# Substitutions in a minibinder against a Paracoccus tetratricopeptide repeat protein

The target was a tetratricopeptide repeat-containing protein from Paracoccus.

Target sequence: MDSFALYCLATEIRPAETLRVLGLIERRLIADPADPEARLYKGALLARLGLAMDDPGQARRFLNAGIGIMRAMPPAKATRALAHLRMLYARGTTQVLLPVPPMTAPEMDRGIAQILNHPGFGQLHGSRRAVVLGMQAHLLKQRGQDQSAARIWSAATLIEGRLRGFPETPPQIIL

Starting binder sequence: MSESFADFLEERRGRPPDSPKLAELYDALAELADRVRSEEELADFIAVWRIVYDYLGLPPVDQDEVIEFLRRRMAR

Predicted structure:
Amino acid sequence: MDSFALYCLATEIRPAETLRVLGLIERRLIADPADPEARLYKGALLARLGLAMDDPGQARRFLNAGIGIMRAMPPAKATRALAHLRMLYARGTTQVLLPVPPMTAPEMDRGIAQILNHPGFGQLHGSRRAVVLGMQAHLLKQRGQDQSAARIWSAATLIEGRLRGFPETPPQIIL
Amino acid sequence: MSESFADFLEERRGRPPDSPKLAELYDALAELADRVRSEEELADFIAVWRIVYDYLGLPPVDQDEVIEFLRRRMAR
């Protein structure tokens, strides 16, 4: 199973399986430290573990570790177009859920535009395309465009009846 | 008799903090440890262990002691 499939699985399952997948990804990164996909997915999964914590100190530790790794995402130049799309997906759909955005609103808008306009977007599985629409809905809601956000969320659920691994309301963590 | 990973840790380092979500994470890690049956699974577990254990808020544990415990359990 490739690292993207492992990452997607880990976002949809219970904590023990998420940890198992994180171990598999770390093993790949140990075998190939230059693997940009494995590194990014590790960062995204650590950030998502932080979102699951109810203790602010532990949440902050996980979030900071994940954000630091995701911030180091390399540019597209050496990465196959589909691999780069998968990395943009993993980073963007994780970052939009964070209580303290690591990127500004214009940076997030550029990130989702890169995903939606990517020539490989139609090659993503329908469940992944639905989550990208869910990301779009969150960005619209952050701007107070609640009606537009609700329409996009509804469109997402027509593709995938329930957005797996992507909550309609981002977790509320007070840091 | 006492063969769970959680028992092994509690005997050496005490219990995790009284936080429901941190306890869930601890339980998930212990469940993974208890499922280790091969050297490949042990390596996978140690990889995630190194990442996650420091976030649990427990005193350090010697990784070699963890490996030895799990290897003894694999031999059952």

All structures and outcomes below were computed rather than measured, and real binding may differ.

## Mutant 1

The starting binder, the first reference, received Lys21 to Arg, Ala28 to Gly and Val52 to Phe. In helix 2, Lys21 had contacted target Ala52, Met53 and Asp54, and Ala28 target Pro15 and Ala16. Val52, in helix 3, had grazed target Leu19 and Leu22. Together, the substitutions were predicted to yield a much looser binder.

Phe52 settled against target Leu19, which binder Leu29 and Leu32 no longer covered. The ring may have displaced these leucines, and glycine may have destabilized helix 2, but neither effect was isolated.

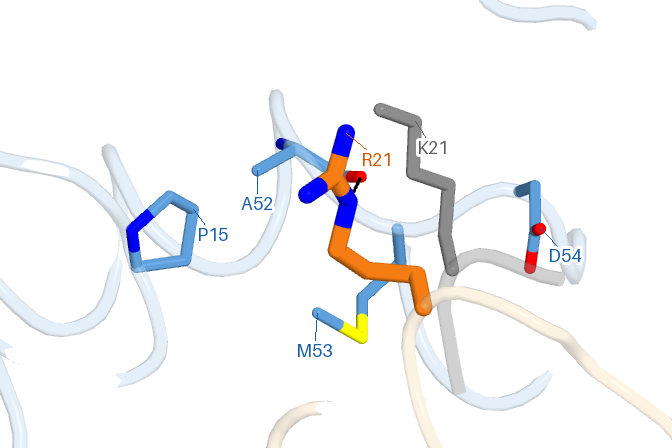
Binder Lys21 to Arg, with the old side chain gray, the new one orange, and target Pro15, Ala52, Met53 and Asp54 blue. In every panel, a dashed line is a polar contact in that particular model; the description keeps to bonds found in a majority of the models.

## Mutant 2

Lys21 to Arg was combined with Glu31 to Ala and Tyr55 to Phe. Binder Glu31 had rested on target Ala16, while Tyr55, in helix 3, had lain against target Arg61 and Phe62 and made a backbone hydrogen bond to Gln58. The modelled result was a poorer binder than the reference.

Phe55 reached target Ala65 but lacked the Gln58 bond, Ala31 left the interface, and binder Arg35 lost its salt bridge to target Glu17. A weaker hold by helix 2 may have contributed.

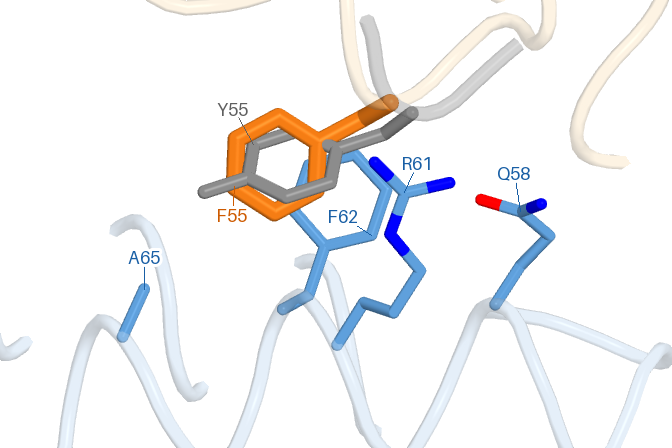
Binder Tyr55 to Phe, with target Gln58, Arg61, Phe62 and Ala65.

## Mutant 3

Binder Arg35, the helix 2 residue paired with target Glu17, was changed to Ile. Under this substitution, interaction with the target was expected to be strongly disfavored.

The binder could not be placed reliably. Isoleucine cannot form a salt bridge and suits helices less well than arginine, and either shortcoming could have mattered.

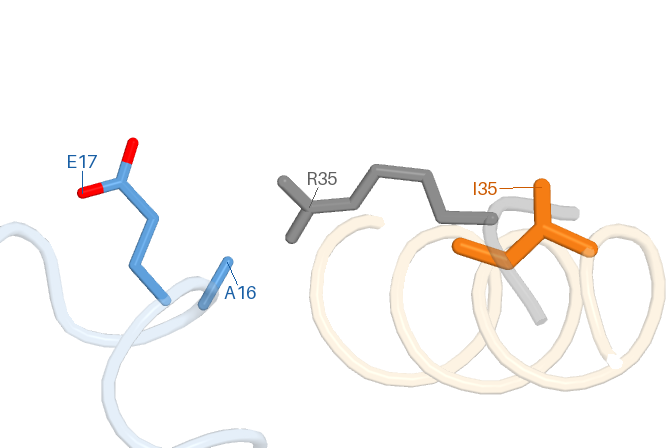
Binder Arg35 to Ile, with target Ala16 and Glu17.

## Mutant 4

The binder received Ala28 to Ser, Leu32 to Tyr and Ala43 to Glu. On the target, Ala28 had touched Pro15 and Ala16, Leu32 had covered Leu19 and Arg20, and Ala43 had met Arg27. For predicted binding, the combination was very harmful.

No dependable arrangement of the complex emerged. Each new side chain was larger and more polar, which may have disturbed close nonpolar packing.

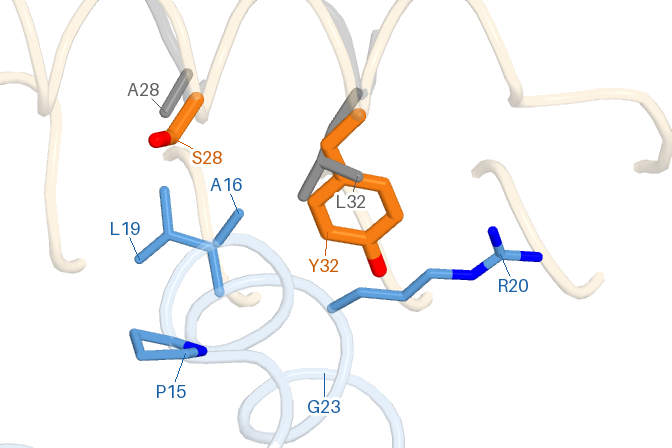
Binder Ala28 to Ser and Leu32 to Tyr, with target Pro15, Ala16, Leu19, Arg20 and Gly23.

## Mutant 5

Ala28 to Met and Arg35 to Glu were introduced with Ala47 to Val. The first two binder positions had faced target Pro15 through Glu17, and Ala47, in helix 3, had sat against target Glu26 and Arg27. Applied to the reference, this set gave much looser computed binding.

The binding geometry was uncertain. Glu35 would plausibly repel target Glu17, although crowding at either former alanine could also have contributed.

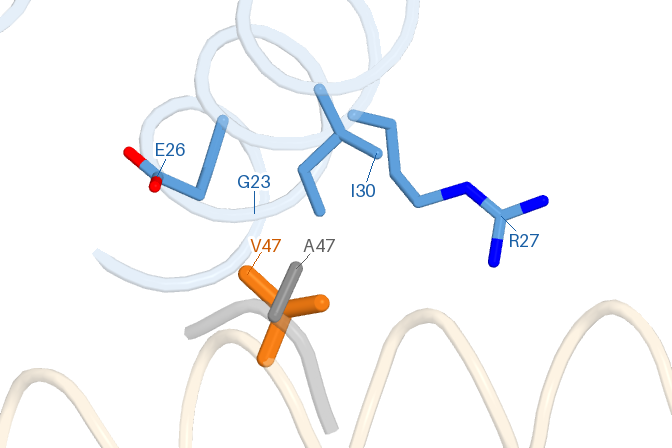
Binder Ala47 to Val, with target Gly23, Glu26, Arg27 and Ile30.

## Mutant 6

Leu32 to Tyr was tested alone, replacing the helix 2 side chain that had covered target Leu19 and Arg20. The prediction was a far poorer binder than the reference.

No trustworthy complex was obtained. The long, rigid phenol probably did not fit the space that leucine occupied, and this substitution could by itself have accounted for the outcome of mutant 4.

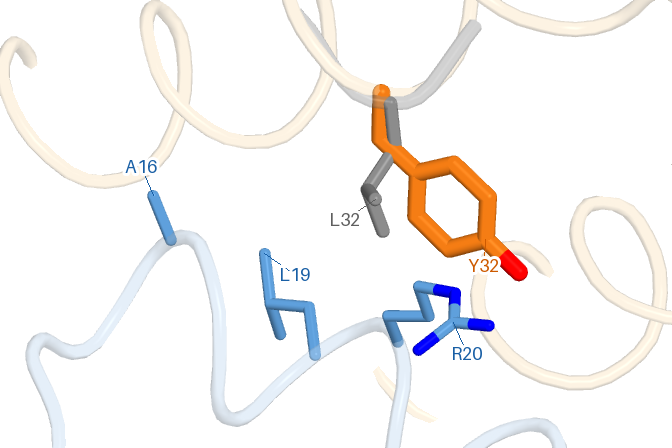
Binder Leu32 to Tyr, with target Ala16, Leu19 and Arg20.

## Mutant 7

Binder Tyr55, which had contacted target Gln58, Arg61 and Phe62, was changed to Leu. In this variant, interaction with the target was predicted to be favored, and it became the reference.

Leu55 retained target Arg61 and Phe62 and added Ala65. Binder Val52 and Leu56 now also pressed on Phe62, and Leu56 took over backbone hydrogen bonding to Gln58, although binder Ile51 lost target Leu22. The smaller aliphatic side chain apparently let this end of helix 3 close around the target's aromatic ring.

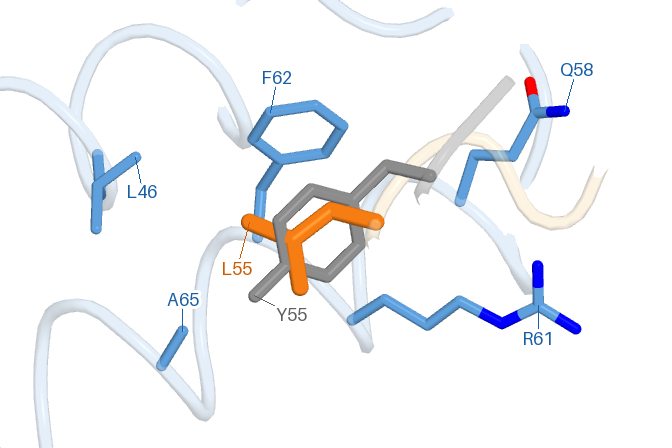
Binder Tyr55 to Leu, with target Leu46, Gln58, Arg61, Phe62 and Ala65.

## Mutant 8

Arg76 to Gln altered the binder's C-terminal residue, which had made no lasting contact with the target. For modelled binding, the substitution was essentially inconsequential, and it was not retained.

Gln76 also stayed clear of the target, presumably too distant for the lost charge to matter.

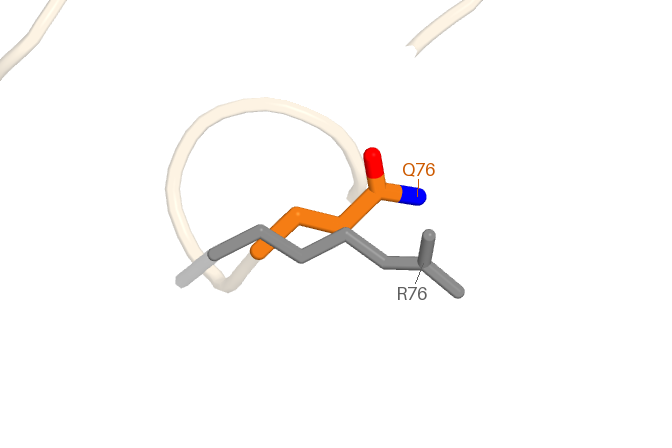
Binder Arg76 to Gln, with no target residue near enough to be drawn.

## Mutant 9

The reference received Leu29 to Lys, Arg35 to Met and Leu55 to Phe. On the target, Leu29 had touched Leu19, Arg35 had paired with Glu17, and Leu55 had met Arg61, Phe62 and Ala65. These substitutions were expected to yield a far looser binder.

The binder's position was unresolved. A charge introduced beside target Leu19, the missing salt bridge and the return of a ring at position 55 were all plausible causes.

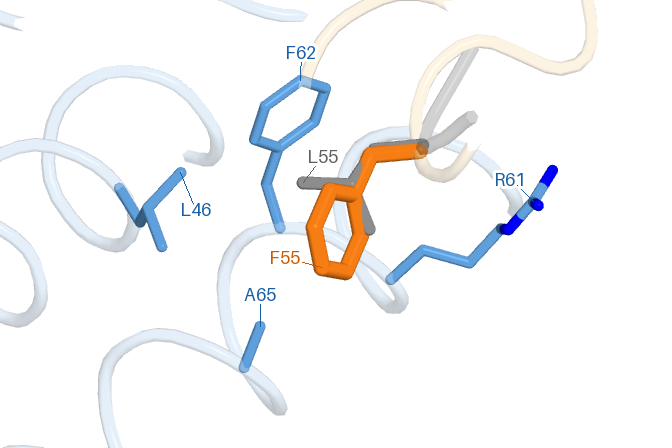
Binder Leu55 to Phe, with target Leu46, Arg61, Phe62 and Ala65.

## Mutant 10

Ala28 to Val enlarged the binder side chain that had nestled against target Pro15 and Ala16. By prediction, this was likely a poorer binder than the reference.

Val28 contacted target Leu19 instead, while binder Arg35 lost target Glu17 and binder Val48 lost target Leu22. The branched side chain may have shifted helix 2 from a close approach that alanine allowed.

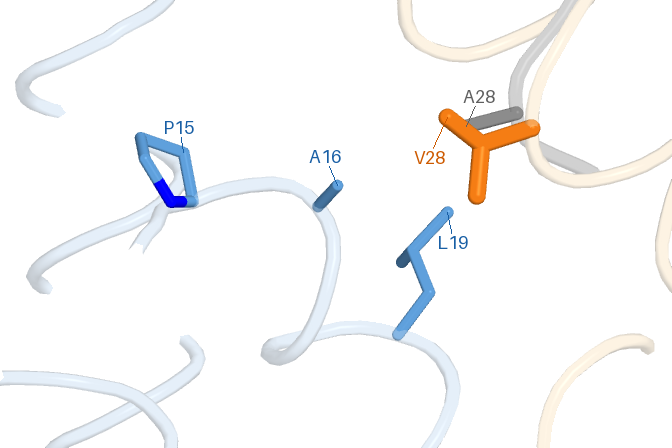
Binder Ala28 to Val, with target Pro15, Ala16 and Leu19.

## Mutant 11

Pro20 to Asn, Ala43 to Tyr and Asp44 to Leu were combined. Binder Pro20 had only brushed target Asp54. In helix 3, Ala43 had rested on target Arg27 and Asp44 had formed a salt bridge with it. Under these substitutions, the computed interaction was strongly disfavored.

Asn20 and Tyr43 made only glancing contact, and Leu44 spread over target Arg20, Gly23, Leu24 and Arg27. Binder Glu40 exchanged its backbone hydrogen bond to Arg27 for a salt bridge, and binder Ala28 lost target Pro15 and Ala16. Added bulk on helix 3 may have tilted helix 2 away.

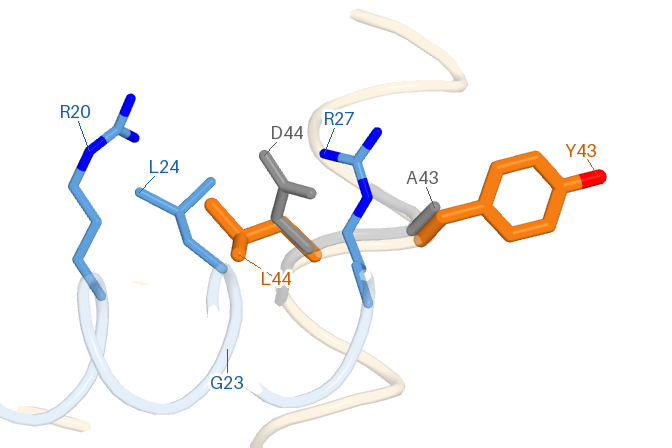
Binder Asp44 to Leu and Ala43 to Tyr, with target Arg20, Gly23, Leu24 and Arg27.

## Mutant 12

Binder Gly57, in the loop after helix 3, had scarcely reached target Arg61 and was changed to Tyr. For predicted binding, this made little difference, and glycine was kept.

Tyr57 lay against Arg61, but binder Ala28 lost target Pro15 and Ala16. The gain at the rim may have been offset elsewhere.

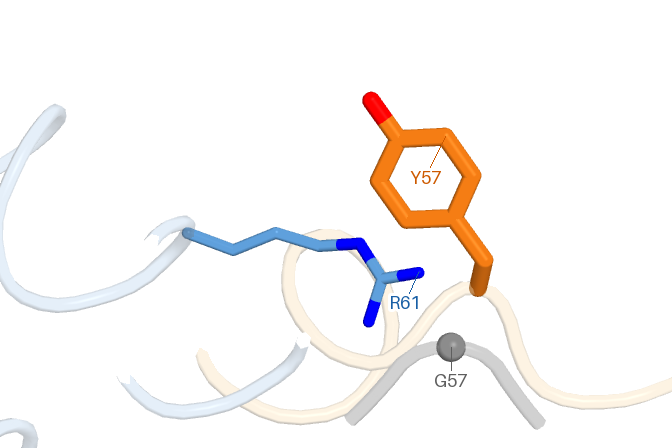
Binder Gly57 to Tyr, with target Arg61.

## Mutant 13

Ile51 to Thr shortened a helix 3 side chain that had contacted target Glu26, Lys42 and Leu46. Applied to the reference, it was predicted to yield a looser binder.

Thr51 hydrogen bonded to Glu26 and kept Leu46 but not Lys42. Binder Arg35 also lost target Glu17, and binder Ala28 lost target Pro15. The new polar bond probably did not repay the loss of nonpolar bulk.

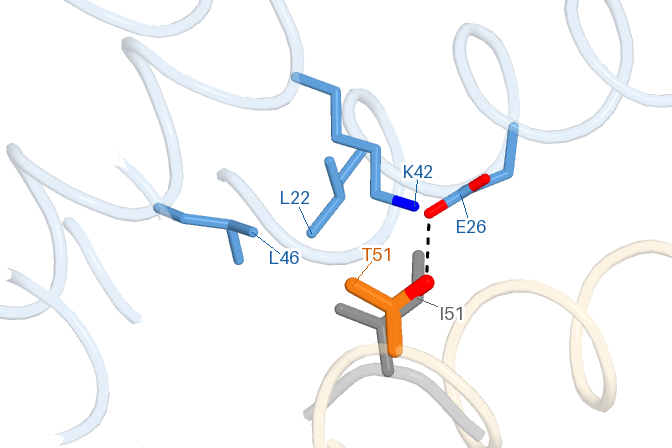
Binder Ile51 to Thr, with target Leu22, Glu26, Lys42 and Leu46.

## Mutant 14

Binder Leu55, seated among target Arg61, Phe62 and Ala65, was changed to Trp. The expected result was a far poorer binder than the reference.

No reliable binding mode was found. Together with leucine's advantage over tyrosine, this suggested that the site had limited room for large rings.

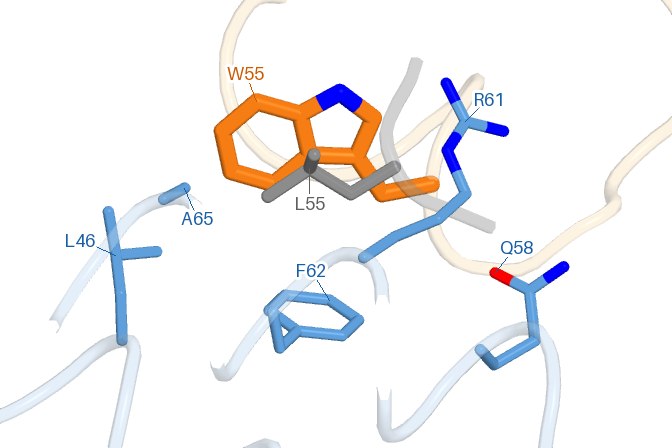
Binder Leu55 to Trp, with target Leu46, Gln58, Arg61, Phe62 and Ala65.

## Mutant 15

Leu29 to Tyr and Asp44 to Arg accompanied the reversion of Leu55 to Tyr. These binder residues had engaged target Leu19, Arg27 and the patch around Phe62, respectively. In this variant, the modelled interaction was heavily disfavored.

The complex was too uncertain for contacts to be assigned. Beyond undoing the earlier gain, the set may have crowded target Leu19 and put a repelling charge beside target Arg27.

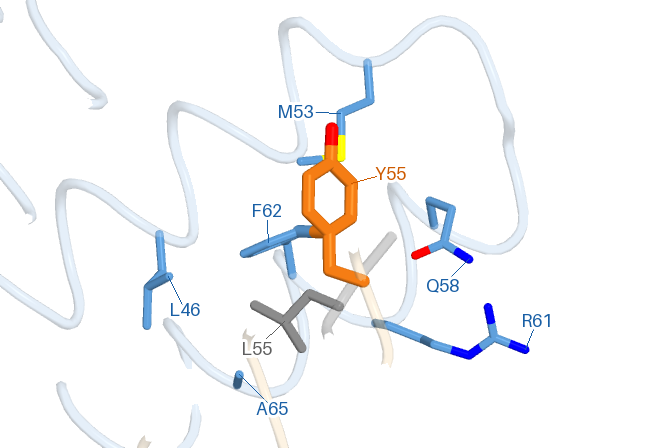
Binder Leu55 to Tyr, with target Leu46, Met53, Gln58, Arg61, Phe62 and Ala65.

## Mutant 16

The start of binder helix 2 received Pro20 to Glu, Lys21 to Arg and Glu24 to Gln. On the target, Pro20 had skimmed Asp54, Lys21 had held Met53 and Asp54, and Glu24 had touched Pro15. For computed binding, the combination was harmful.

Arg21 added target Ala52, whereas Gln24 lost steady contact. Glu20 gained a backbone hydrogen bond to target Asp54 but brought a negative charge close to it, and repulsion may have outweighed the gains.

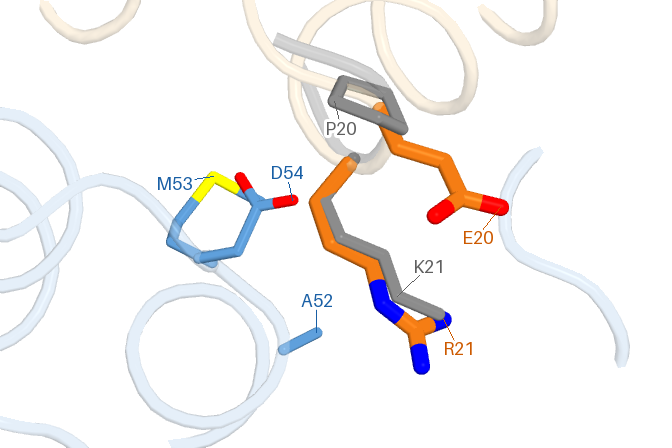
Binder Lys21 to Arg and Pro20 to Glu, with target Ala52, Met53 and Asp54.

## Mutant 17

Asp7 to Glu, Val52 to Ile and Leu56 to Val were introduced together. Binder Asp7, in helix 1, had lain outside the interface. Val52 had touched target Leu19 and Phe62, and Leu56 had touched Phe62 and made a backbone hydrogen bond to target Gln58. The set was predicted to yield a tighter binder, which became the reference.

Glu7 remained uninvolved and Ile52 kept the same partners. Val56 stayed on Phe62 while its backbone bond moved to target Arg61, and binder Ile51 traded target Leu46 for Leu22. A snugger fit of helix 3 was plausible, but no single substitution could be credited.

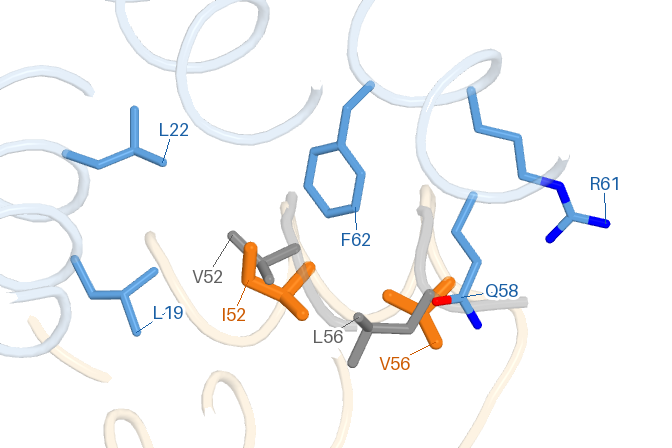
Binder Leu56 to Val and Val52 to Ile, with target Leu19, Leu22, Gln58, Arg61 and Phe62.

## Final design and target preferences

Mutant 17 was the best design overall and was predicted to bind far better than the start. It carried Asp7 to Glu, Val52 to Ile, Tyr55 to Leu and Leu56 to Val.

Final binder sequence: MSESFAEFLEERRGRPPDSPKLAELYDALAELADRVRSEEELADFIAVWRIIYDLVGLPPVDQDEVIEFLRRRMAR

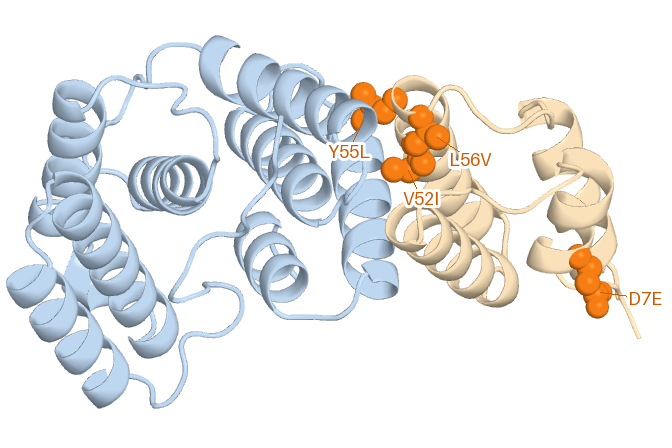
The whole final complex, with the target pale blue, the binder pale orange and side chains that differ from the start as orange spheres.

The predictions favored an aliphatic face on binder helices 2 and 3, laid over target Leu19, Leu22 and Phe62. Binder Leu25, Leu29, Leu32, Val48 and Ile52 surrounded Leu19, Val48 and Ile51 covered Leu22, and Ile52, Leu55 and Val56 enclosed Phe62. Single substitutions gave the clearest support for leucine at binder positions 32 and 55, isoleucine at 51, and a small alanine at 28 against target Pro15 and Ala16.

Around this core, the favored designs paired binder Arg35 with target Glu17 and binder Asp44 with target Arg27, while binder Ser19 and Lys21 hydrogen bonded to target Asp54. Of these, only Arg35 was tested alone.

The predictions argued against large aromatic residues at binder positions 32 and 55, valine at 28, threonine at 51 and replacement of Arg35. Combined substitutions suggested, less firmly, avoiding like charges beside target Glu17, Arg27 and Asp54, and charged or bulky residues at binder position 29. Peripheral binder positions 57 and 76 tolerated the substitutions tried, without predicted benefit.